# Designing a minibinder against a DUF600 family protein

The target is a DUF600 family protein from Bacillaceae.

Target sequence: MEKELNRLYREVAETVNEMIPEEWEKFYFYAQISETGGGTYFFYNNLRSKEKYKYSVGIPFKYEVDEEEFERKEDSLYKLSKELRNVFKDNQQKTLVLLYDVS

Starting binder sequence: MKIRIAINLDFETPERQAAFMFEDFKDLGIPERINLGELFIEMLEEQLAKALSLEEEAEDEEERRRYRDYAESYEELIAHAKAILAEIEAEE

All structures here are computed, and each outcome comes from comparing predicted interfaces rather than from measurement.

## The binder's second helix and the target's aromatic residues

Trial 1 makes the mutation N35->D in the starting design, and the variant's predicted engagement with the target fades. Binder N35, in the second helix, hydrogen bonds to the backbone of target Y53, and aspartate does so too. Binder D10 also gains a contact with target I33. These contacts do not explain the decline, although a negative charge may be poorly accommodated at position 35.

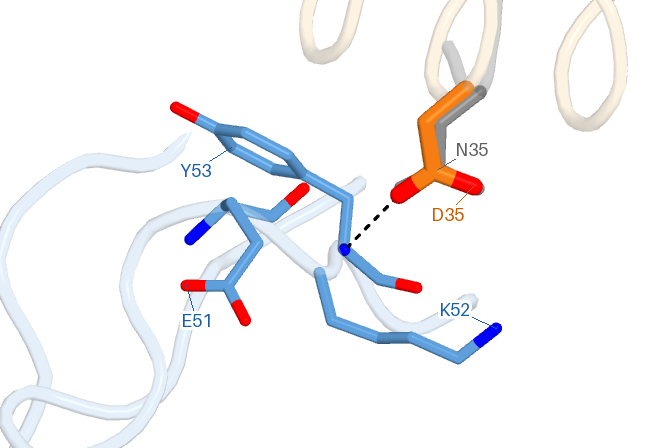
Binder mutation N35->D, with the old side chain in gray, the new one in orange, and target E51, K52 and Y53 in blue. Each close-up shows one of several predicted models, with close polar atoms joined by dashes; only those that persist from model to model count as bonds in the text.

Trial 2 tests L39->F, after which modelled binding deteriorates. One turn farther along the helix, binder L39 rests against target F43, Y53 and K54. Phenylalanine keeps these partners and reaches target Y55, while binder E46 stops packing against that tyrosine and binder Y67 meets target T36. The larger ring may crowd a site that leucine already fills, so additional contacts need not mean a better fit.

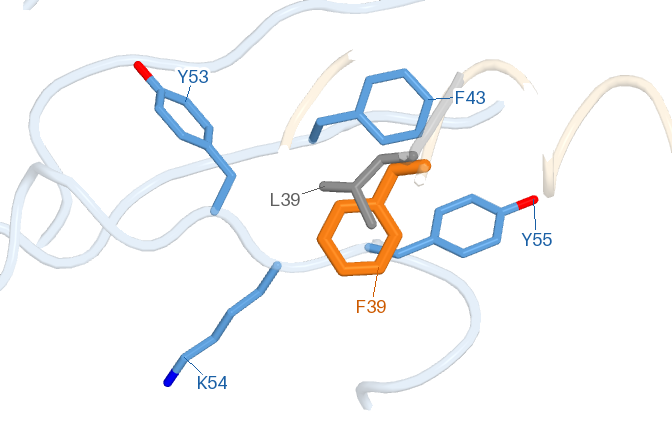
Binder mutation L39->F beside target F43, Y53, K54 and Y55.

In trial 3, M43->H appears in the model to leave the binder better at binding the target. Binder M43 lies against target Y30, Y41, F43 and Y55. Histidine touches only Y41 and Y55, but adds a hydrogen bond to Y55. A compact polar ring plausibly suits tyrosines, which offer both a flat face and a hydroxyl group.

Other adjustments may contribute: binder D24 gains a hydrogen bond to target Y30, and binder F25 meets target F43. Meanwhile, binder I3 and I5 lose backbone hydrogen bonds to target Y100 and L98, and binder E12 leaves target K94. The H43 variant becomes the current lead.

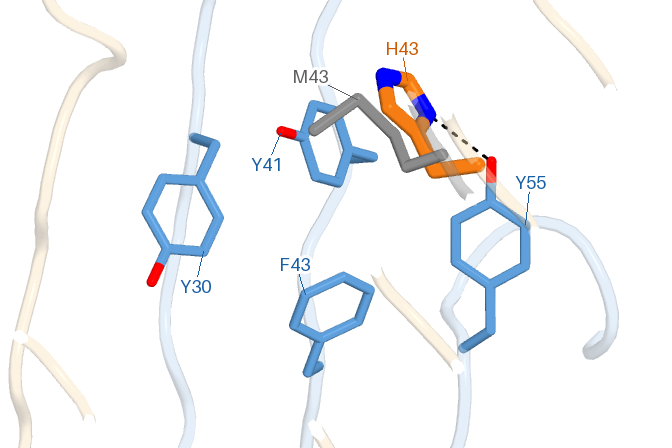
Binder mutation M43->H among target Y30, Y41, F43 and Y55.

Trial 4 sets E32->D/E42->D/E46->W against the current lead, and their predicted binding is about equal. The shorter aspartates only graze the glutamates' former partners, target E51 and Y53 for position 32 and target Y55 for position 42. Binder W46 exchanges a hydrogen bond to target Y55 for packing against target V57 and F61, and binder L28 loses contact with target Y28. Gains may offset losses, or each mutation may matter little. None is kept.

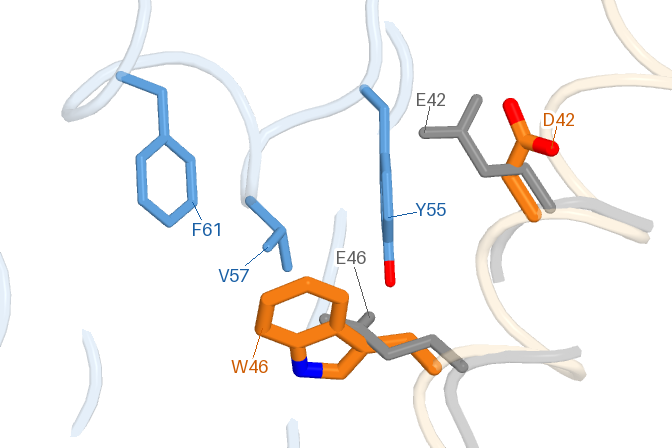
Binder mutations E42->D/E46->W with target Y55, V57 and F61.

Trial 5 introduces L39->Q, and predicted engagement with the target fades sharply. Of leucine's target partners, F43, Y53 and K54, glutamine retains only F43. Binder F25 loses its own contact with F43, although the backbone bonds of binder I3 and I5 return. A polar amide is probably costly to bury among aromatic rings. Together with the phenylalanine result, this suggests that position 39 needs a hydrophobic side chain of moderate size.

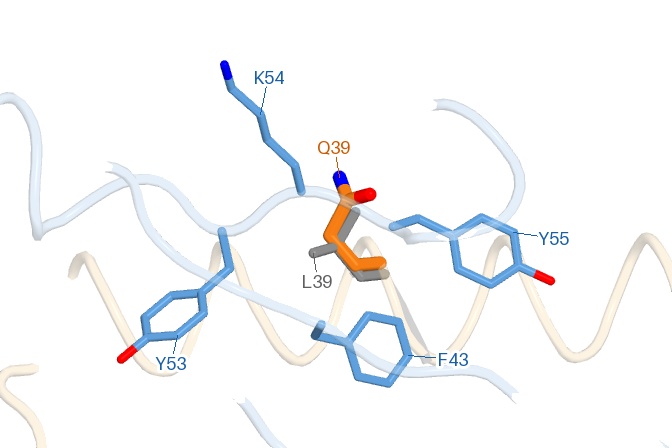
Binder mutation L39->Q beside target F43, Y53, K54 and Y55.

## The first helix and the loop facing target K26

Trial 6 makes L28->E, and computed binding improves. Binder L28, in the loop between the first and second helices, simply leans on target Y28. Glutamate packs against target Y28 and Y53, hydrogen bonds to both, and forms a salt bridge with target K26. A carboxylate appears well matched to this cluster of hydroxyl groups and positive charge. The backbone bonds of binder I3 and I5 are also restored. E28 joins H43 in the current lead.

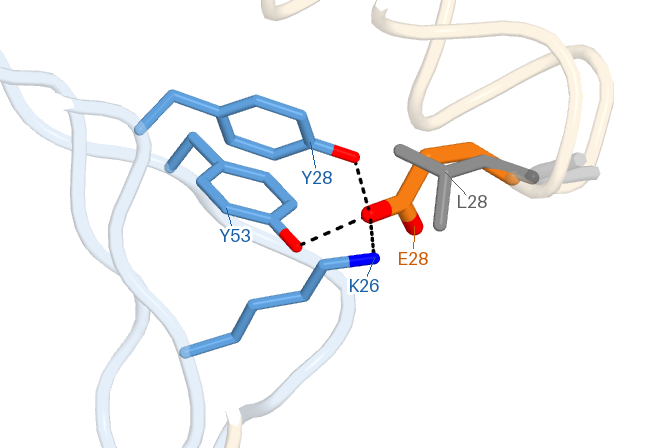
Binder mutation L28->E with target K26, Y28 and Y53.

In trial 7, the model suggests that E28->K leaves the binder far worse at binding the target. The salt bridge and the hydrogen bonds to the tyrosines disappear, and the new lysine puts its positive charge next to target K26. Binder M1 and K2 also lose contacts with target W24, E25 and K26. The order of preference, glutamate over leucine over lysine, points to charge complementarity at this position.

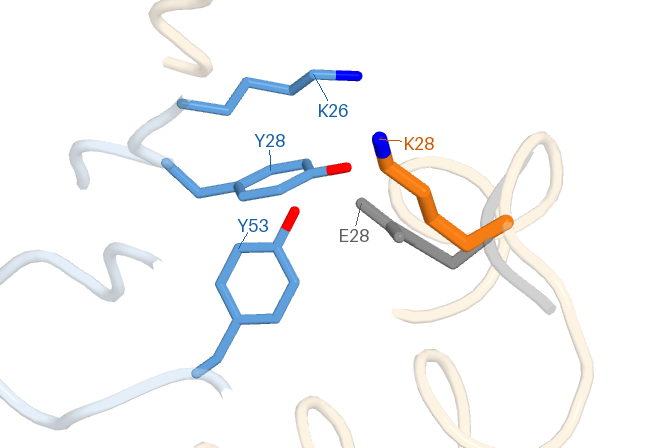
Binder mutation E28->K with target K26, Y28 and Y53.

Trial 8 compares M21->V with the current lead and finds its predicted binding indistinguishable. Binder M21, in the first helix, touches target Y30, and valine preserves the contact. Methionine's extra length seems unnecessary, but the lead keeps it.

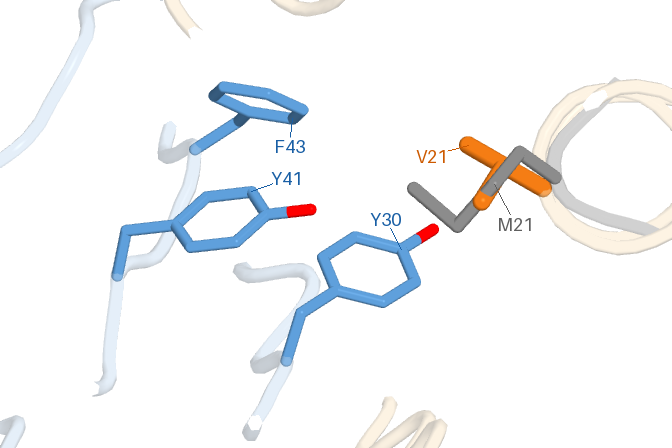
Binder mutation M21->V near target Y30, Y41 and F43.

## The binder's N-terminal segment and the target's C-terminal loop

Trial 9 tests D10->G, and modelled engagement with the target remains steady. Binder D10 only brushes target K94, and glycine has similarly faint contact with target Q32 and K94. There is apparently little to lose by removing this side chain. The mutation is not carried forward.

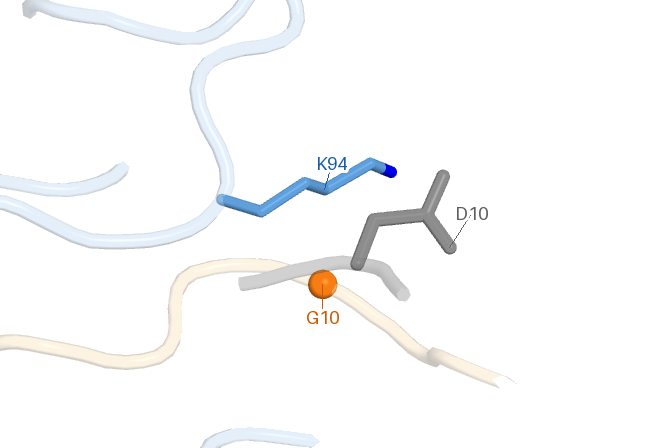
Binder mutation D10->G near target K94.

Trial 10 combines M1->S/F11->P/D24->S, after which predicted binding improves. Binder S1 still touches target V102, but lacks methionine's backbone bond to that residue and its packing against target W24. Binder F11 only skims target T95, and proline has no consistent partner. In the first helix, binder S24 keeps the hydrogen bond to target Y30 while giving up packing against target Y28 and Y30.

The N-terminal segment also changes partners. Binder K2 leaves target E25, K26 and F27 for a backbone hydrogen bond with target D101, binder R4 pairs with the backbone of target L99, and binder I5 settles against target L98. This pairing may underlie the gain, but no single mutation can be credited. All three enter the current lead.

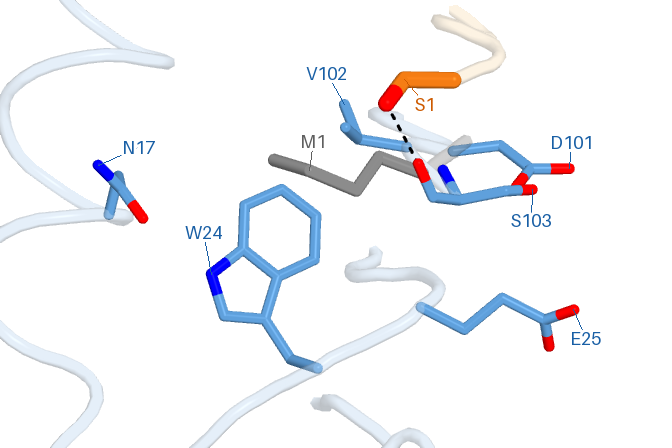
Binder mutation M1->S with target N17, W24, E25, D101, V102 and S103.

In trial 11, I5->K appears in the model to leave the binder no better or worse at binding. Binder I5 nestles against target Y9 and L98, whereas lysine makes only glancing contact with target V97, L98 and L99. The hydrophobic packing here therefore seems dispensable. The lead retains I5.

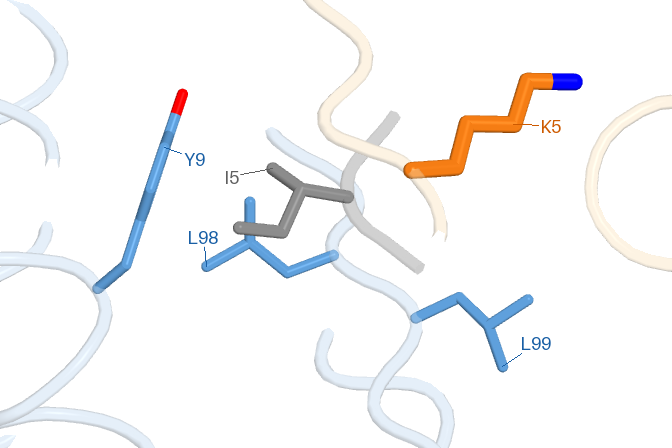
Binder mutation I5->K beside target Y9, L98 and L99.

## The patch around target Y53 and Y55

Trial 12 sets E32->T against the current lead, and computed binding is much the same. Early in the second helix, binder E32 lies against target E51 and Y53, and threonine keeps only Y53. Elsewhere, binder S1 gains contacts with target W24 and V102, and binder K2 switches from target D101 to E25. Binder R4 loses its backbone bond to target L99, and binder I7 leaves target F88. The N-terminal segment may have several comparable arrangements. E32 stays.

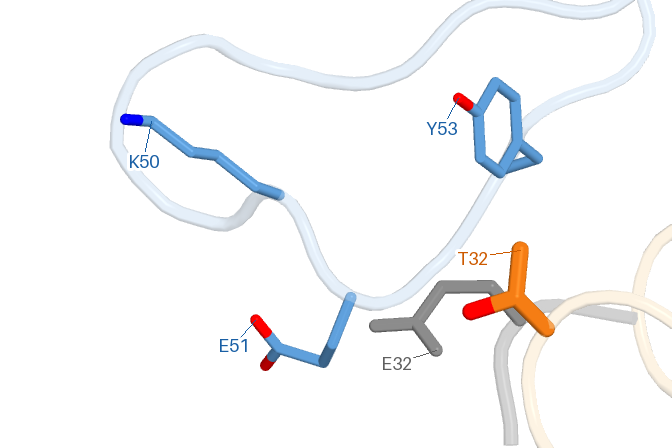
Binder mutation E32->T near target K50, E51 and Y53.

Trial 13 introduces E46->N, and engagement with the target is expected to hold steady. Binder E46 both packs against target Y55 and hydrogen bonds to it, while the shorter asparagine scarcely reaches it. The loss may be tolerated because binder H43 also engages that tyrosine. The lead is unchanged.

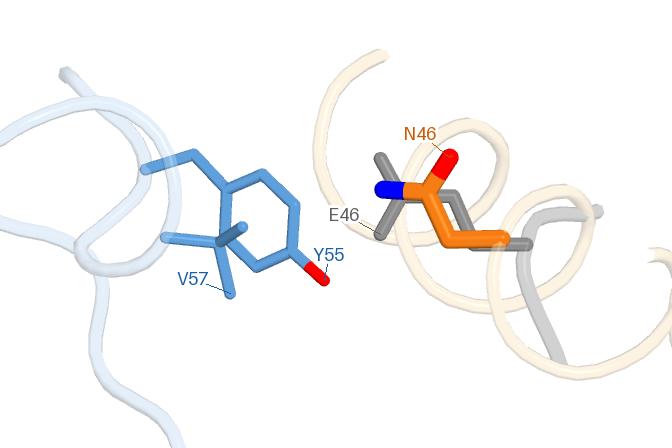
Binder mutation E46->N with target Y55 and V57.

## Contacts along the N-terminal segment and second helix

Trial 14 makes N8->A/L9->F/F40->A, and predicted binding deteriorates greatly. In the current lead, binder N8 forms a backbone hydrogen bond with target T95, binder L9 grazes target Q93, and binder F40 rests on target F43. The variant sits differently on the target: A8 and F9 lightly touch target F27 and A13, respectively, and A40 has no stable partner. Binder M21 and E32 also lose target Y30 and E51. Removing the ring at position 40 could leave a hydrophobic cavity, but its effect cannot be separated from those of the loop mutations.

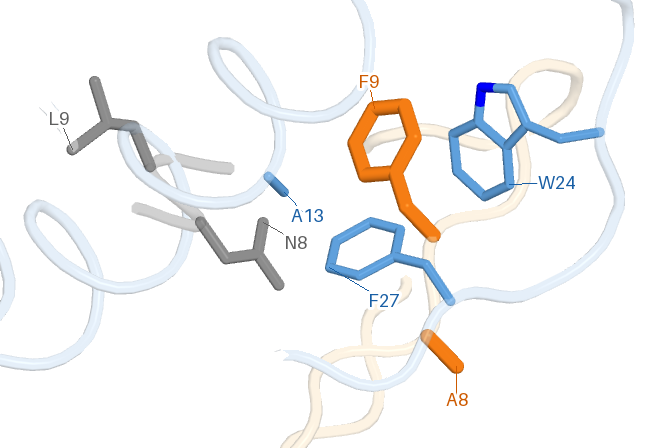
Binder mutations N8->A/L9->F near target A13, W24 and F27, with the old binder superimposed on the new pose.

In trial 15, I7->L leaves the binder's modelled hold on the target no stronger or weaker. Both side chains fit against target F88 and L96, suggesting that this hydrophobic site accepts either branching pattern. The lead keeps I7.

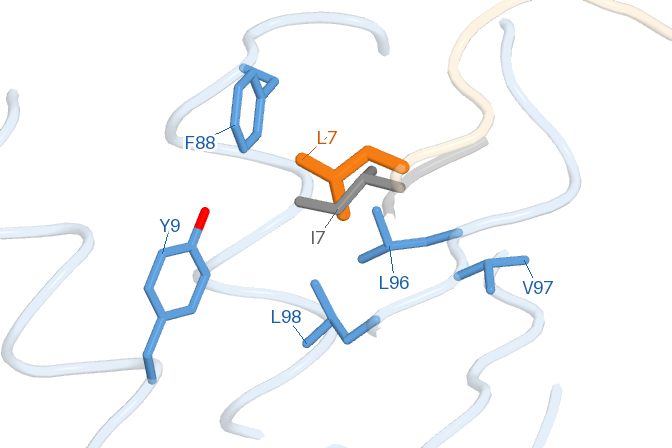
Binder mutation I7->L among target Y9, F88, L96, V97 and L98.

Trial 16 compares A6->G with the current lead and finds no clear difference in predicted binding. Binder A6 skims target V97 and L98, while glycine forms a backbone hydrogen bond with V97. Glycine's flexibility may permit that bond while making the loop more costly to order. The mutation is not kept.

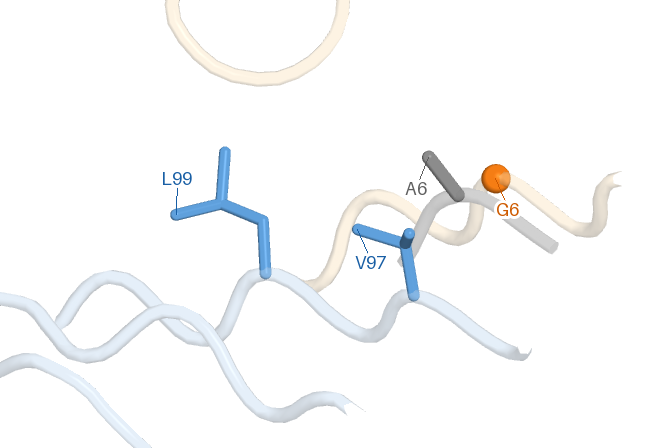
Binder mutation A6->G beside target V97 and L99.

Trial 17 tests P11->N, and computed engagement stays level. Neither residue has a lasting contact with the target. Binder S1 and K2 gain contacts with target W24, E25 and K26, while binder I5 loses target L98 and binder I7 loses target F88 and L96. Proline thus seems inessential at position 11, although it remains in the lead.

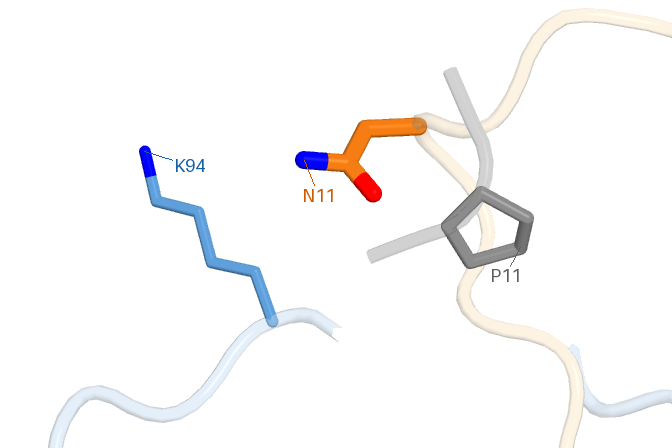
Binder mutation P11->N near target K94, with the old binder superimposed on the new pose.

Trial 18 introduces R4->L, after which predicted binding remains comparable. Binder R4 packs against target L99, pairs with its backbone and forms a salt bridge with target D101, but also lies near the like charge of target K26. Leucine instead makes backbone bonds with target F27 and F29 and packs against target Y28 and V97. Binder S1 and K2 again pick up target W24 and E25, as binder I5 and I7 shed some packing. One arrangement seems to substitute for the other, and R4 stays.

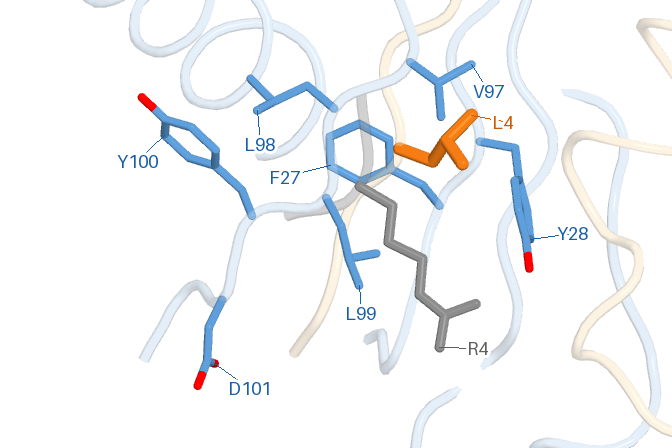
Binder mutation R4->L with target F27, Y28 and V97 through D101.

In trial 19, E32->I appears in the model to leave the binder far worse at binding the target. Binder E32 contacts target E51 and Y53, but the variant cannot be placed reliably on the target, so its contacts offer no explanation. Threonine is tolerated here, as is aspartate in a combined trial, so neither lost charge nor branching alone is a likely cause. The position may need a polar side chain.

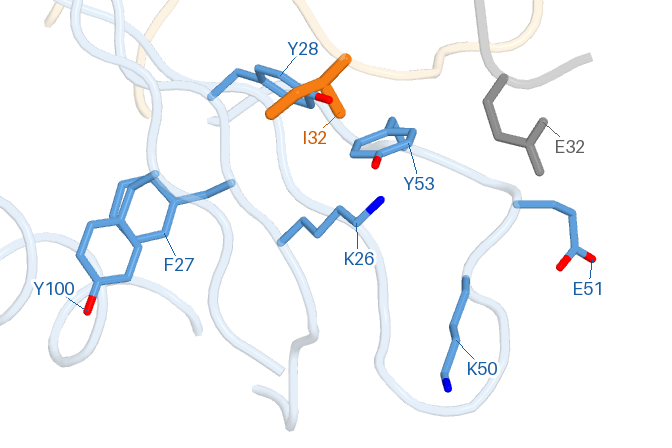
Binder mutation E32->I near target K26, Y28, E51 and Y53, with the variant superimposed on the earlier design's pose.

## The interface as a whole

The best design carries M1->S/F11->P/D24->S/L28->E/M43->H. It is predicted to bind far better than the starting design, and its interface is modelled with confidence.

Final binder sequence: SKIRIAINLDPETPERQAAFMFESFKDEGIPERINLGELFIEHLEEQLAKALSLEEEAEDEEERRRYRDYAESYEELIAHAKAILAEIEAEE

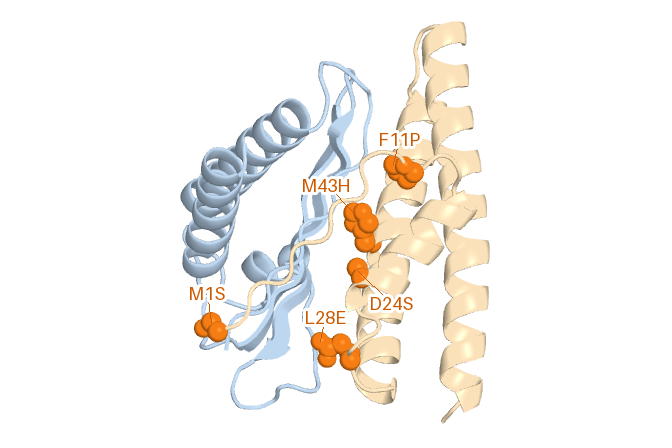
The final complex, with the target in pale blue, the binder in pale orange, and side chains that differ from the start as orange spheres.

The predictions favor a binder that covers the target's aromatic surface, formed by Y28, Y30, Y41, F43, Y53 and Y55, with a hydrophobic center and polar groups around it. Binder F25, L36, L39 and F40 supply the center. Only position 39 is tested alone, and there leucine is preferred to both phenylalanine and glutamine. Around this center, the favored residues are glutamate at binder position 28, facing target K26, Y28 and Y53, and histidine at position 43, which packs against target Y41 and Y55 and hydrogen bonds to the latter.

The binder's N-terminal segment pairs with the target's backbone and tolerates varied single mutations, and binder positions 21 and 46 accept smaller side chains. The predictions argue against a positive charge at binder position 28, aspartate at 35, a bulky or polar residue at 39, and isoleucine in place of a polar residue at 32. They also favor leaving binder N8, L9 and F40 intact until their separate roles are known.